A binder for this site has to solve a problem of mixed chemistry. The target, a HAD domain-containing protein from Bacteroidota, presents loops rich in acidic and small polar residues alongside aromatic and aliphatic patches, and a small helical protein must lie across both. All structures and changes in binding described here come from a computational model judging predicted interfaces, with nothing measured.

The target sequence is: MQKIIFLDFDGVLNSGDNSRALSRLSFDDPAITNTFIAGFEFDERCVRWLTYIINSTGAKIVVSSSWRLNYTLEEMRAIWKHFNLPGELIGYTPFIDNEFAEIFDGAEIKPVERGKEIEMWLNRNKTDKYCIIDDDFDMLPNQIFVQTDPEFGLTYETAKLVVEYLTD

The starting minibinder, 78 residues long, is: MKEEEFERELNRALSLVLFKARKQSNILRYLLRKALEAENPDEEKIEKILERMKQLGEETIKELMKKKDEVVEKYEAQ

In silico complex, binder last:
Amino acid sequence: MQKIIFLDFDGVLNSGDNSRALSRLSFDDPAITNTFIAGFEFDERCVRWLTYIINSTGAKIVVSSSWRLNYTLEEMRAIWKHFNLPGELIGYTPFIDNEFAEIFDGAEIKPVERGKEIEMWLNRNKTDKYCIIDDDFDMLPNQIFVQTDPEFGLTYETAKLVVEYLTD
Amino acid sequence: MKEEEFERELNRALSLVLFKARKQSNILRYLLRKALEAENPDEEKIEKILERMKQLGEETIKELMKKKDEVVEKYEAQ
């Protein structure tokens, strides 16, 4: 029986409640702000709830986070080990781009809905049970989804729901 | 007093701006790498990506300032 968590990072494994934005940002220098944006930040409390989910279910992790775009899976596994994050990373959802050349005519890059990327992974991989963990709204109807509040990320209540979806 | 509540709301508002900016930054970095790895790199495309990355930093600062002002105004009105 293979159980899968589709895992986002920002607003799930880190949180606004634990952010150090006030002490680290430059409101006057975009180069400093861009450097801060590129760094990993994990909230130990959220990580403990992920540990609870993994220990309770034996689920494997497929990364759905935009962070997956810039690291190989092997590099991400090294990051996981460095930060003592739990669980086994077995893959990434695919990235569905929207004809990159046309994106730059607008002010904002609009990625394909995350639920479509997850659906593509599910169509290619036999899965007995799954749960999506994400703070955003861009999942497809009927997908099994636990939405976090990005102020807190994973909490007891959301972790309990994930375990419920992955069991029974 | 509402000082602890103000700090949490400010951190949340700024963090939400940063989480969105991180998604944009990750996509732009990916697009840049793909453009650089192409058999015949398109210099105009690379320059557009780099310019967009500069704009992201500037836009993020503007949005951070706007959210900061909104939270401060809300706190002072209470």

The binder meets the target mainly through its first helix. Each round mutates the template, meaning the best design so far, and is compared with it.

In round 1, Y30E ranks worse. Like the tyrosine, the glutamate lies against the target's L69 and F95, but the backbone hydrogen bond to target N70 disappears, as do neighboring contacts with L69 and N70. A negative charge probably suits this greasy patch poorly, even though binder K34 gains a salt bridge to target D97.

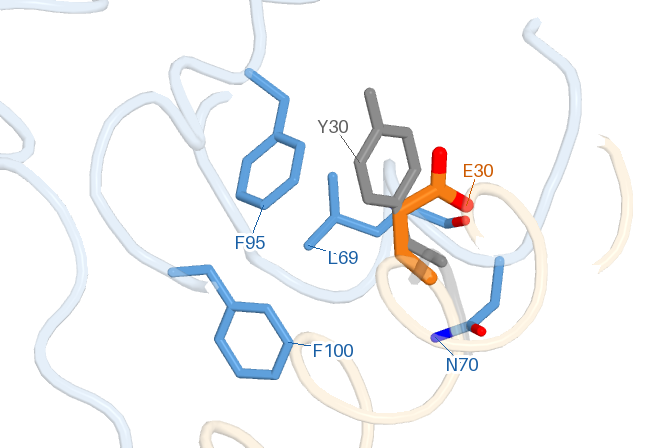
Y30E beside the target's L69, N70 and F95, with the old side chain gray, the new one orange and target residues blue. The close-ups each come from a single predicted structure, whose polar contacts are dashed; the description keeps to bonds found in a majority of the models.

Round 2 tries L64K on the second helix, and the ranking holds level. The leucine only grazes target T33, whereas the lysine reaches L25 and F27 and hydrogen-bonds to T33 and the S26 backbone. These extra contacts bring no predicted benefit, so L64 stays.

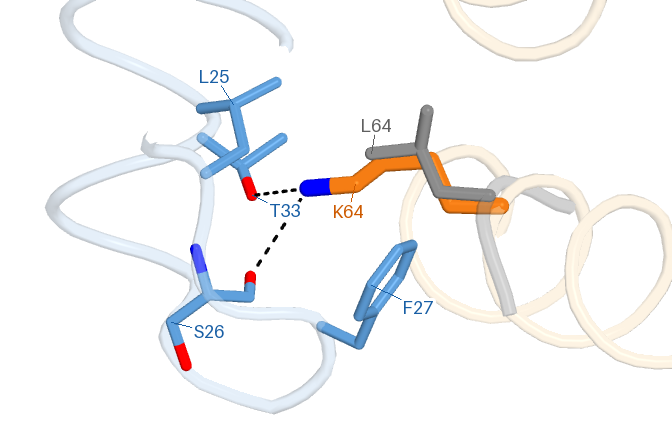
L64K with the target's L25, S26, F27 and T33.

L16V and G57V together rank better in round 3, and both enter the template. V16 keeps the leucine's contact with target P150. V57 rests against the target's P30, T33 and N34, where glycine had no lasting contact. Filling that space is a plausible source of the gain, but neither mutation is tested alone.

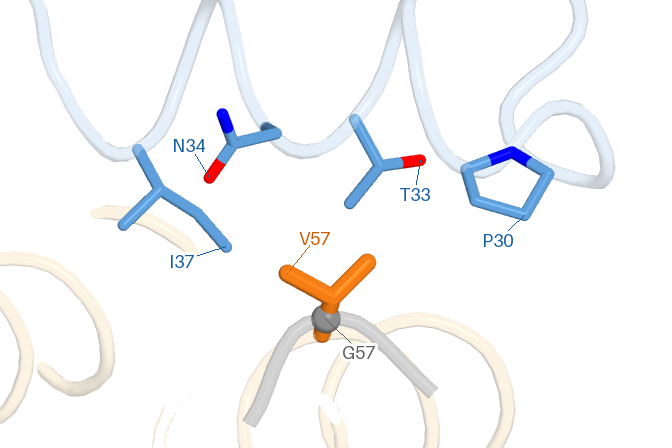
G57V with the target's P30, T33, N34 and I37.

L10I, in round 4, makes no real difference and is set aside. Either isomer sits against target S23, and the loss of some distant contacts with the target's F100, F104 and D105 carries no evident cost.

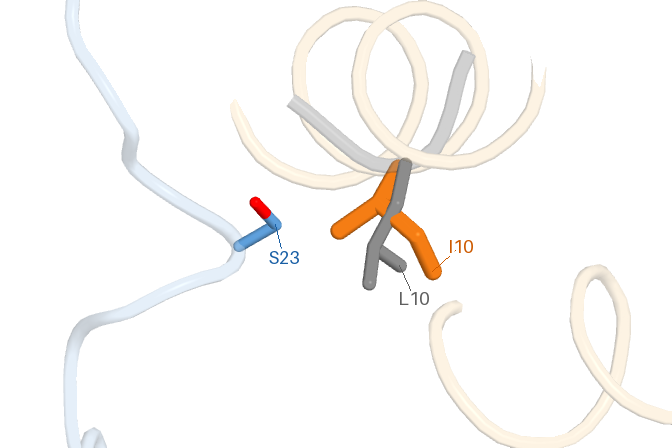
L10I next to the target's S23.

Round 5 combines R8I with F19V, and the design ranks worse. R8 only brushes target D17 here, and isoleucine makes no stable contact. The F19 ring spreads over the target's D10, G11, N14, S15, G16 and P150, while valine reaches only D10. Losing that broad cover is the likelier cause, though the pairing prevents a firm assignment.

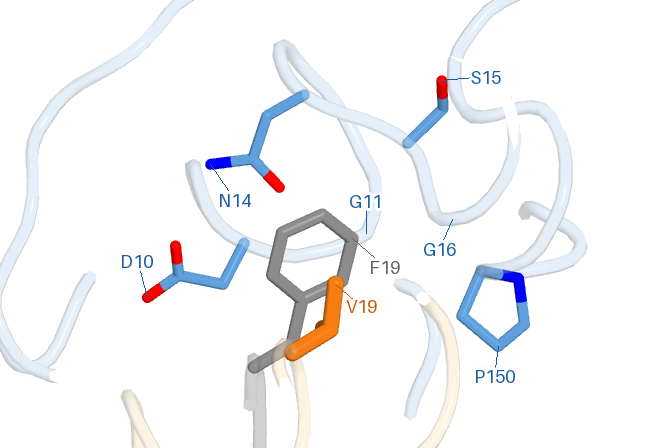
F19V with the target's D10, G11, N14, S15, G16 and P150.

A worse ranking follows N26F in round 6. The asparagine side chain hydrogen-bonds to target S66. Phenylalanine still lies against S66 and W67 and keeps the backbone bond to N70, but its ring cannot replace the bond to serine. This position appears to prefer a compact polar group.

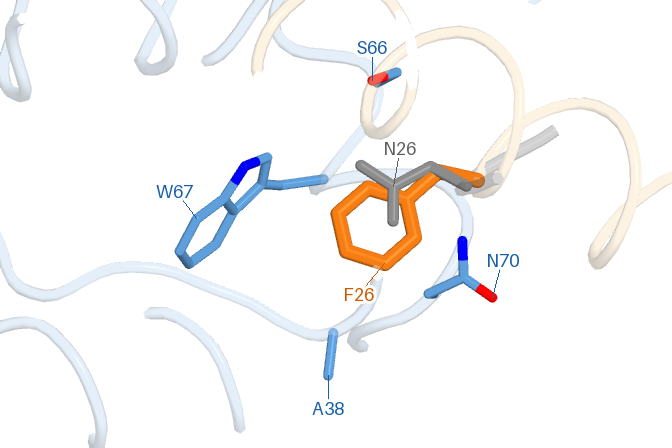
N26F with the target's S66, W67 and N70.

With N11Q, round 7 ranks better, and the glutamine is carried forward. N11 sits against the target's S19 and S23 and hydrogen-bonds to S23, whereas the longer Q11 just skims G16 and S19. Nearby binder residues also lose packing, so the contacts do not explain this improvement.

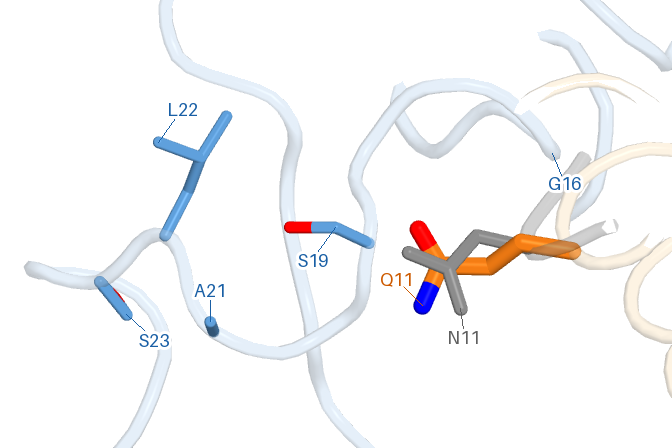
N11Q with the target's G16, S19, A21, L22 and S23.

The round 8 pair, F19Y and R52K, ranks worse. Tyrosine adds a hydrogen bond to the backbone of target S15 but loses touch with G11 and G16. Lysine preserves the arginine's bond to the backbone of target A107 while giving up its packing on F104 and I109. Both conservative changes shed some packing, and either could be responsible.

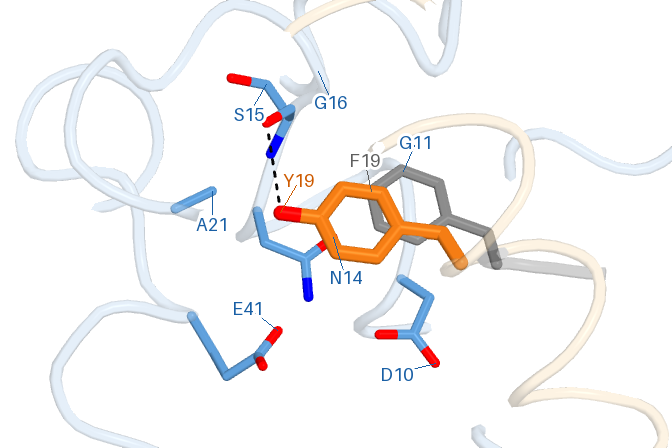
F19Y with the target's D10, G11, N14, S15 and G16.

Round 9 introduces L31Y and ranks about the same. The pose shifts, and the residue leaves the target's F100 and F104 for F95, D97, E99 and I103, hydrogen-bonding to D97 and the nearby backbone. This looks like an even trade, and the template keeps leucine.

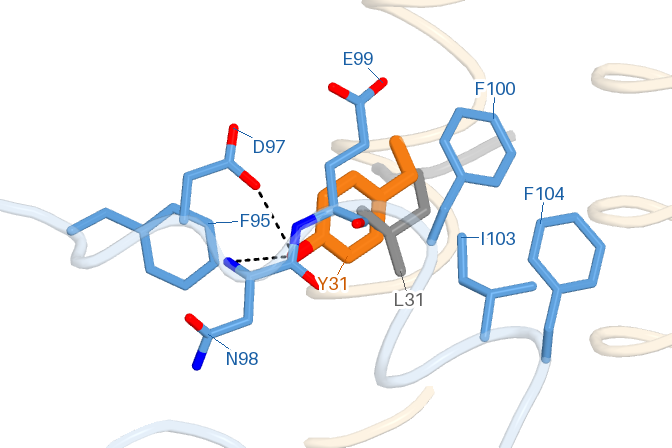
L31Y with the target's F95, D97, E99, F100, I103 and F104.

R12Q with R33Q ranks far worse in round 10. R12 forms salt bridges with the target's D17 and E151 and lies against G16 and F152. Glutamine holds on to G16 and D17, but offers only a neutral hydrogen bond. Q33 also loses the arginine's bond to the backbone of target L69. Weakening both ends of the helix's contact surface may account for so large a drop.

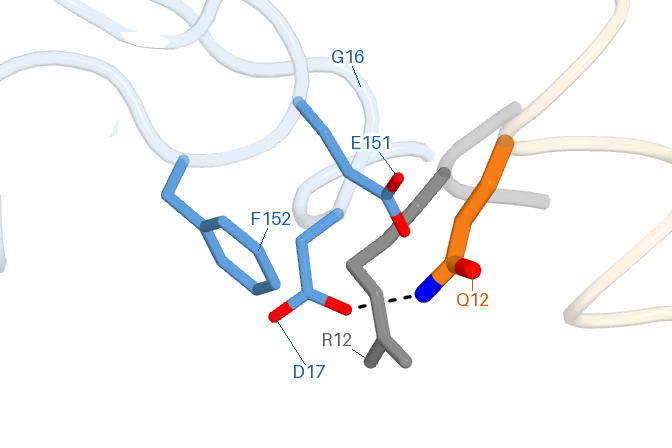
R12Q with the target's G16, D17, E151 and F152.

The ranking is essentially unmoved by R29M in round 11. Arginine leans on target N70 and methionine scarcely reaches it, which suggests that this contact contributes little. R29 remains.

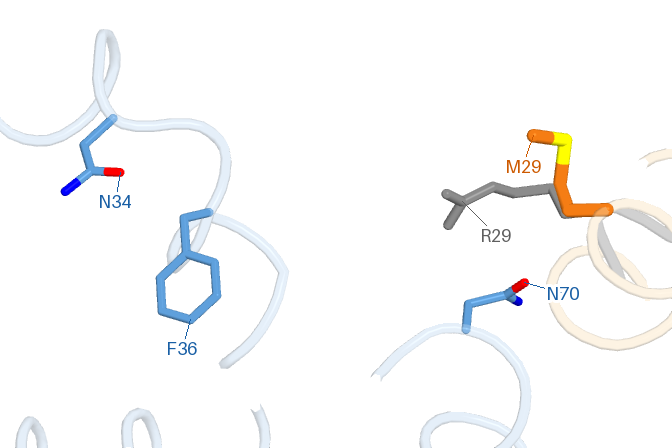
R29M with the target's N34, F36 and N70.

Round 12, L31Q, also comes out level and is not kept. The pose shifts, and packing on the target's F100 and F104 gives way to a hydrogen bond with D97. As with tyrosine, a polar contact seems able to stand in for the leucine's hydrophobic one.

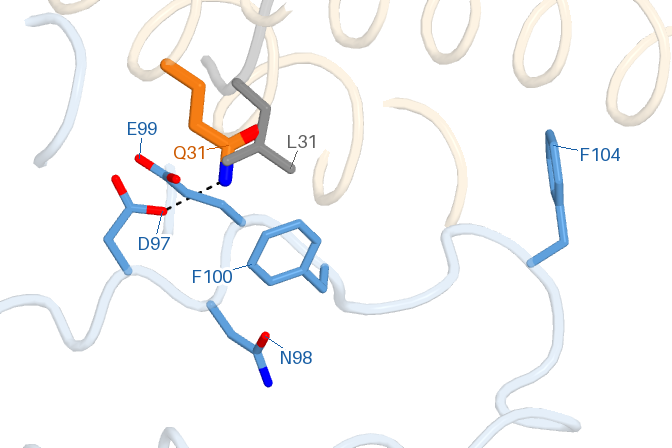
L31Q with the target's D97, F100 and F104.

In round 13, R12Y ranks worse. The salt bridges to the target's D17 and E151 vanish, and the ring settles against D149 and P150 in a shifted pose. This mutation isolates position 12, and together with the glutamine result it suggests that these acids favor a long, positively charged partner.

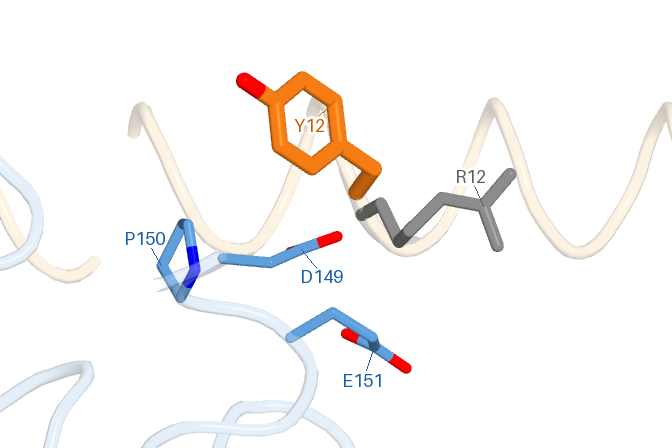
R12Y with the target's D149, P150 and E151, the old binder laid onto the new pose.

Pairing F19K with N26M makes round 14 rank far worse. Lysine makes only glancing contact with the target's G11 and P150, abandoning most of the surface that the ring covers. Methionine, like phenylalanine before it, packs against target S66 without hydrogen-bonding to it. Both losses probably matter, but their shares cannot be separated.

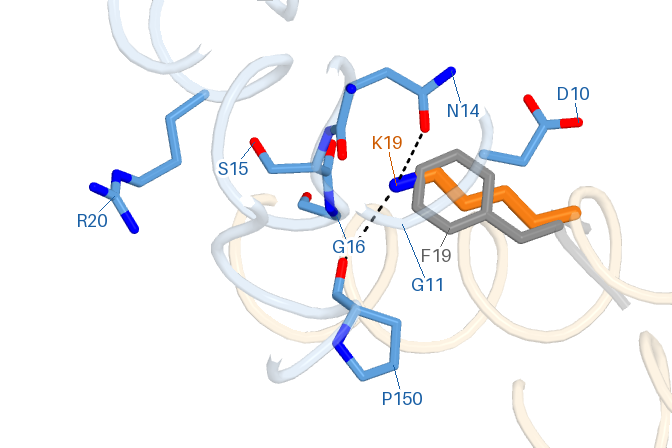
F19K with the target's D10, G11, N14, S15, G16 and P150.

Round 15 brings L18M and Y30K, with no appreciable change in rank, and neither is adopted. Position 18 has no persistent contact before or after. K30 lies against the target's L69 and F95 as tyrosine does, presumably through its aliphatic stem. The ring thus seems dispensable, and glutamate's earlier penalty may reflect its shorter stem or its charge near target D97.

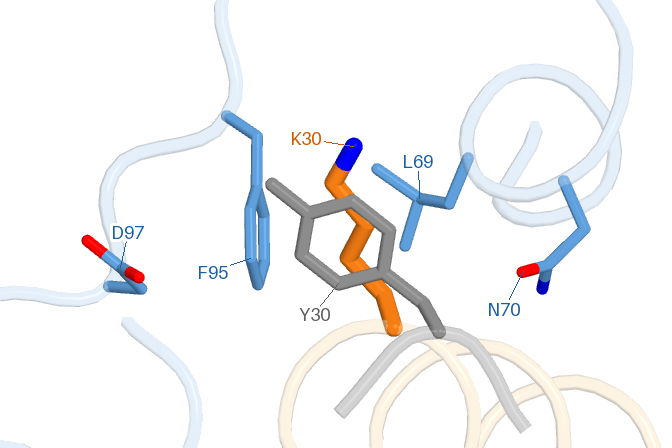
Y30K with the target's L69, N70, F95 and D97.

For R8Q plus I27Y, in round 16, the ranking is worse. In this template R8 forms a salt bridge with target D17, although it also sits near the like charge of R45, and glutamine loses contact altogether. The bulkier Y27 trades target F100 for L69, F95 and P111. The lost charge pair, the relocated packing or both could be at fault.

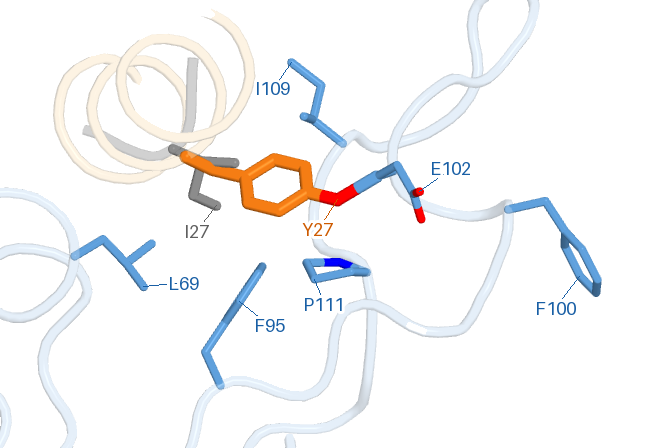
I27Y with the target's L69, F95, F100 and P111.

S15V ranks better in round 17 and joins the template. The binder's serine touches only target G16, while valine also reaches A21 and L22. Its methyl groups probably suit this small nonpolar patch better than a hydroxyl does.

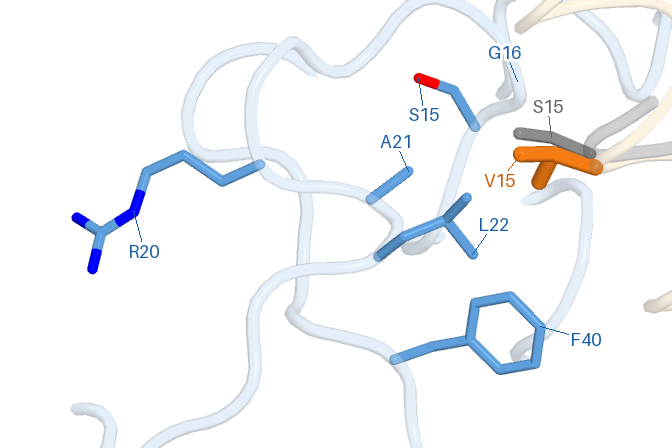
S15V with the target's G16, A21 and L22.

The best design overall carries N11Q, S15V, L16V and G57V. It ranks far better than the start, and its interface is predicted with confidence.

Its sequence is: MKEEEFERELQRALVVVLFKARKQSNILRYLLRKALEAENPDEEKIEKILERMKQLVEETIKELMKKKDEVVEKYEAQ

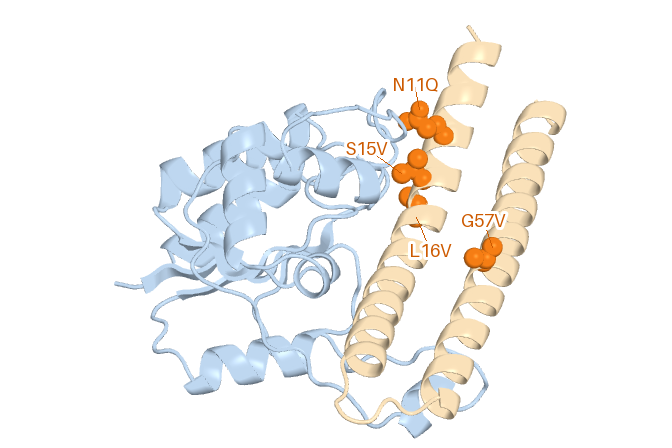
The final complex, with the target pale blue, the binder pale orange and the side chains that differ from the start as orange spheres.

For this target, the predictions favor a helix that matches each patch in turn. Binder position 12 calls for arginine, bridging the target's D17 and E151, and position 15 for a small hydrophobe against A21 and L22. Position 26 does best with asparagine, which hydrogen-bonds to target S66. Phenylalanine seems preferred at position 19, covering the target's D10, G11, N14 and S15, although its replacements all come with a second mutation. The binder's R22 and K23 pair with the target's D10 and D136 but are never varied.

Glutamine is favored at binder position 11 and, in the final model, hydrogen-bonds to the backbone of the target's G16 and N18. The valines at 16 and 57 are supported only as a pair, and V57 is not among the final contacts. Positions 10, 18, 29, 31 and 64 tolerate the changes tried.

The predictions argue against removing the charge at binder position 12, placing a large hydrophobe at 26, or setting glutamate at 30 against the target's L69 and F95. More tentatively, they favor leaving the binder's R8, I27, R33 and R52 as they are.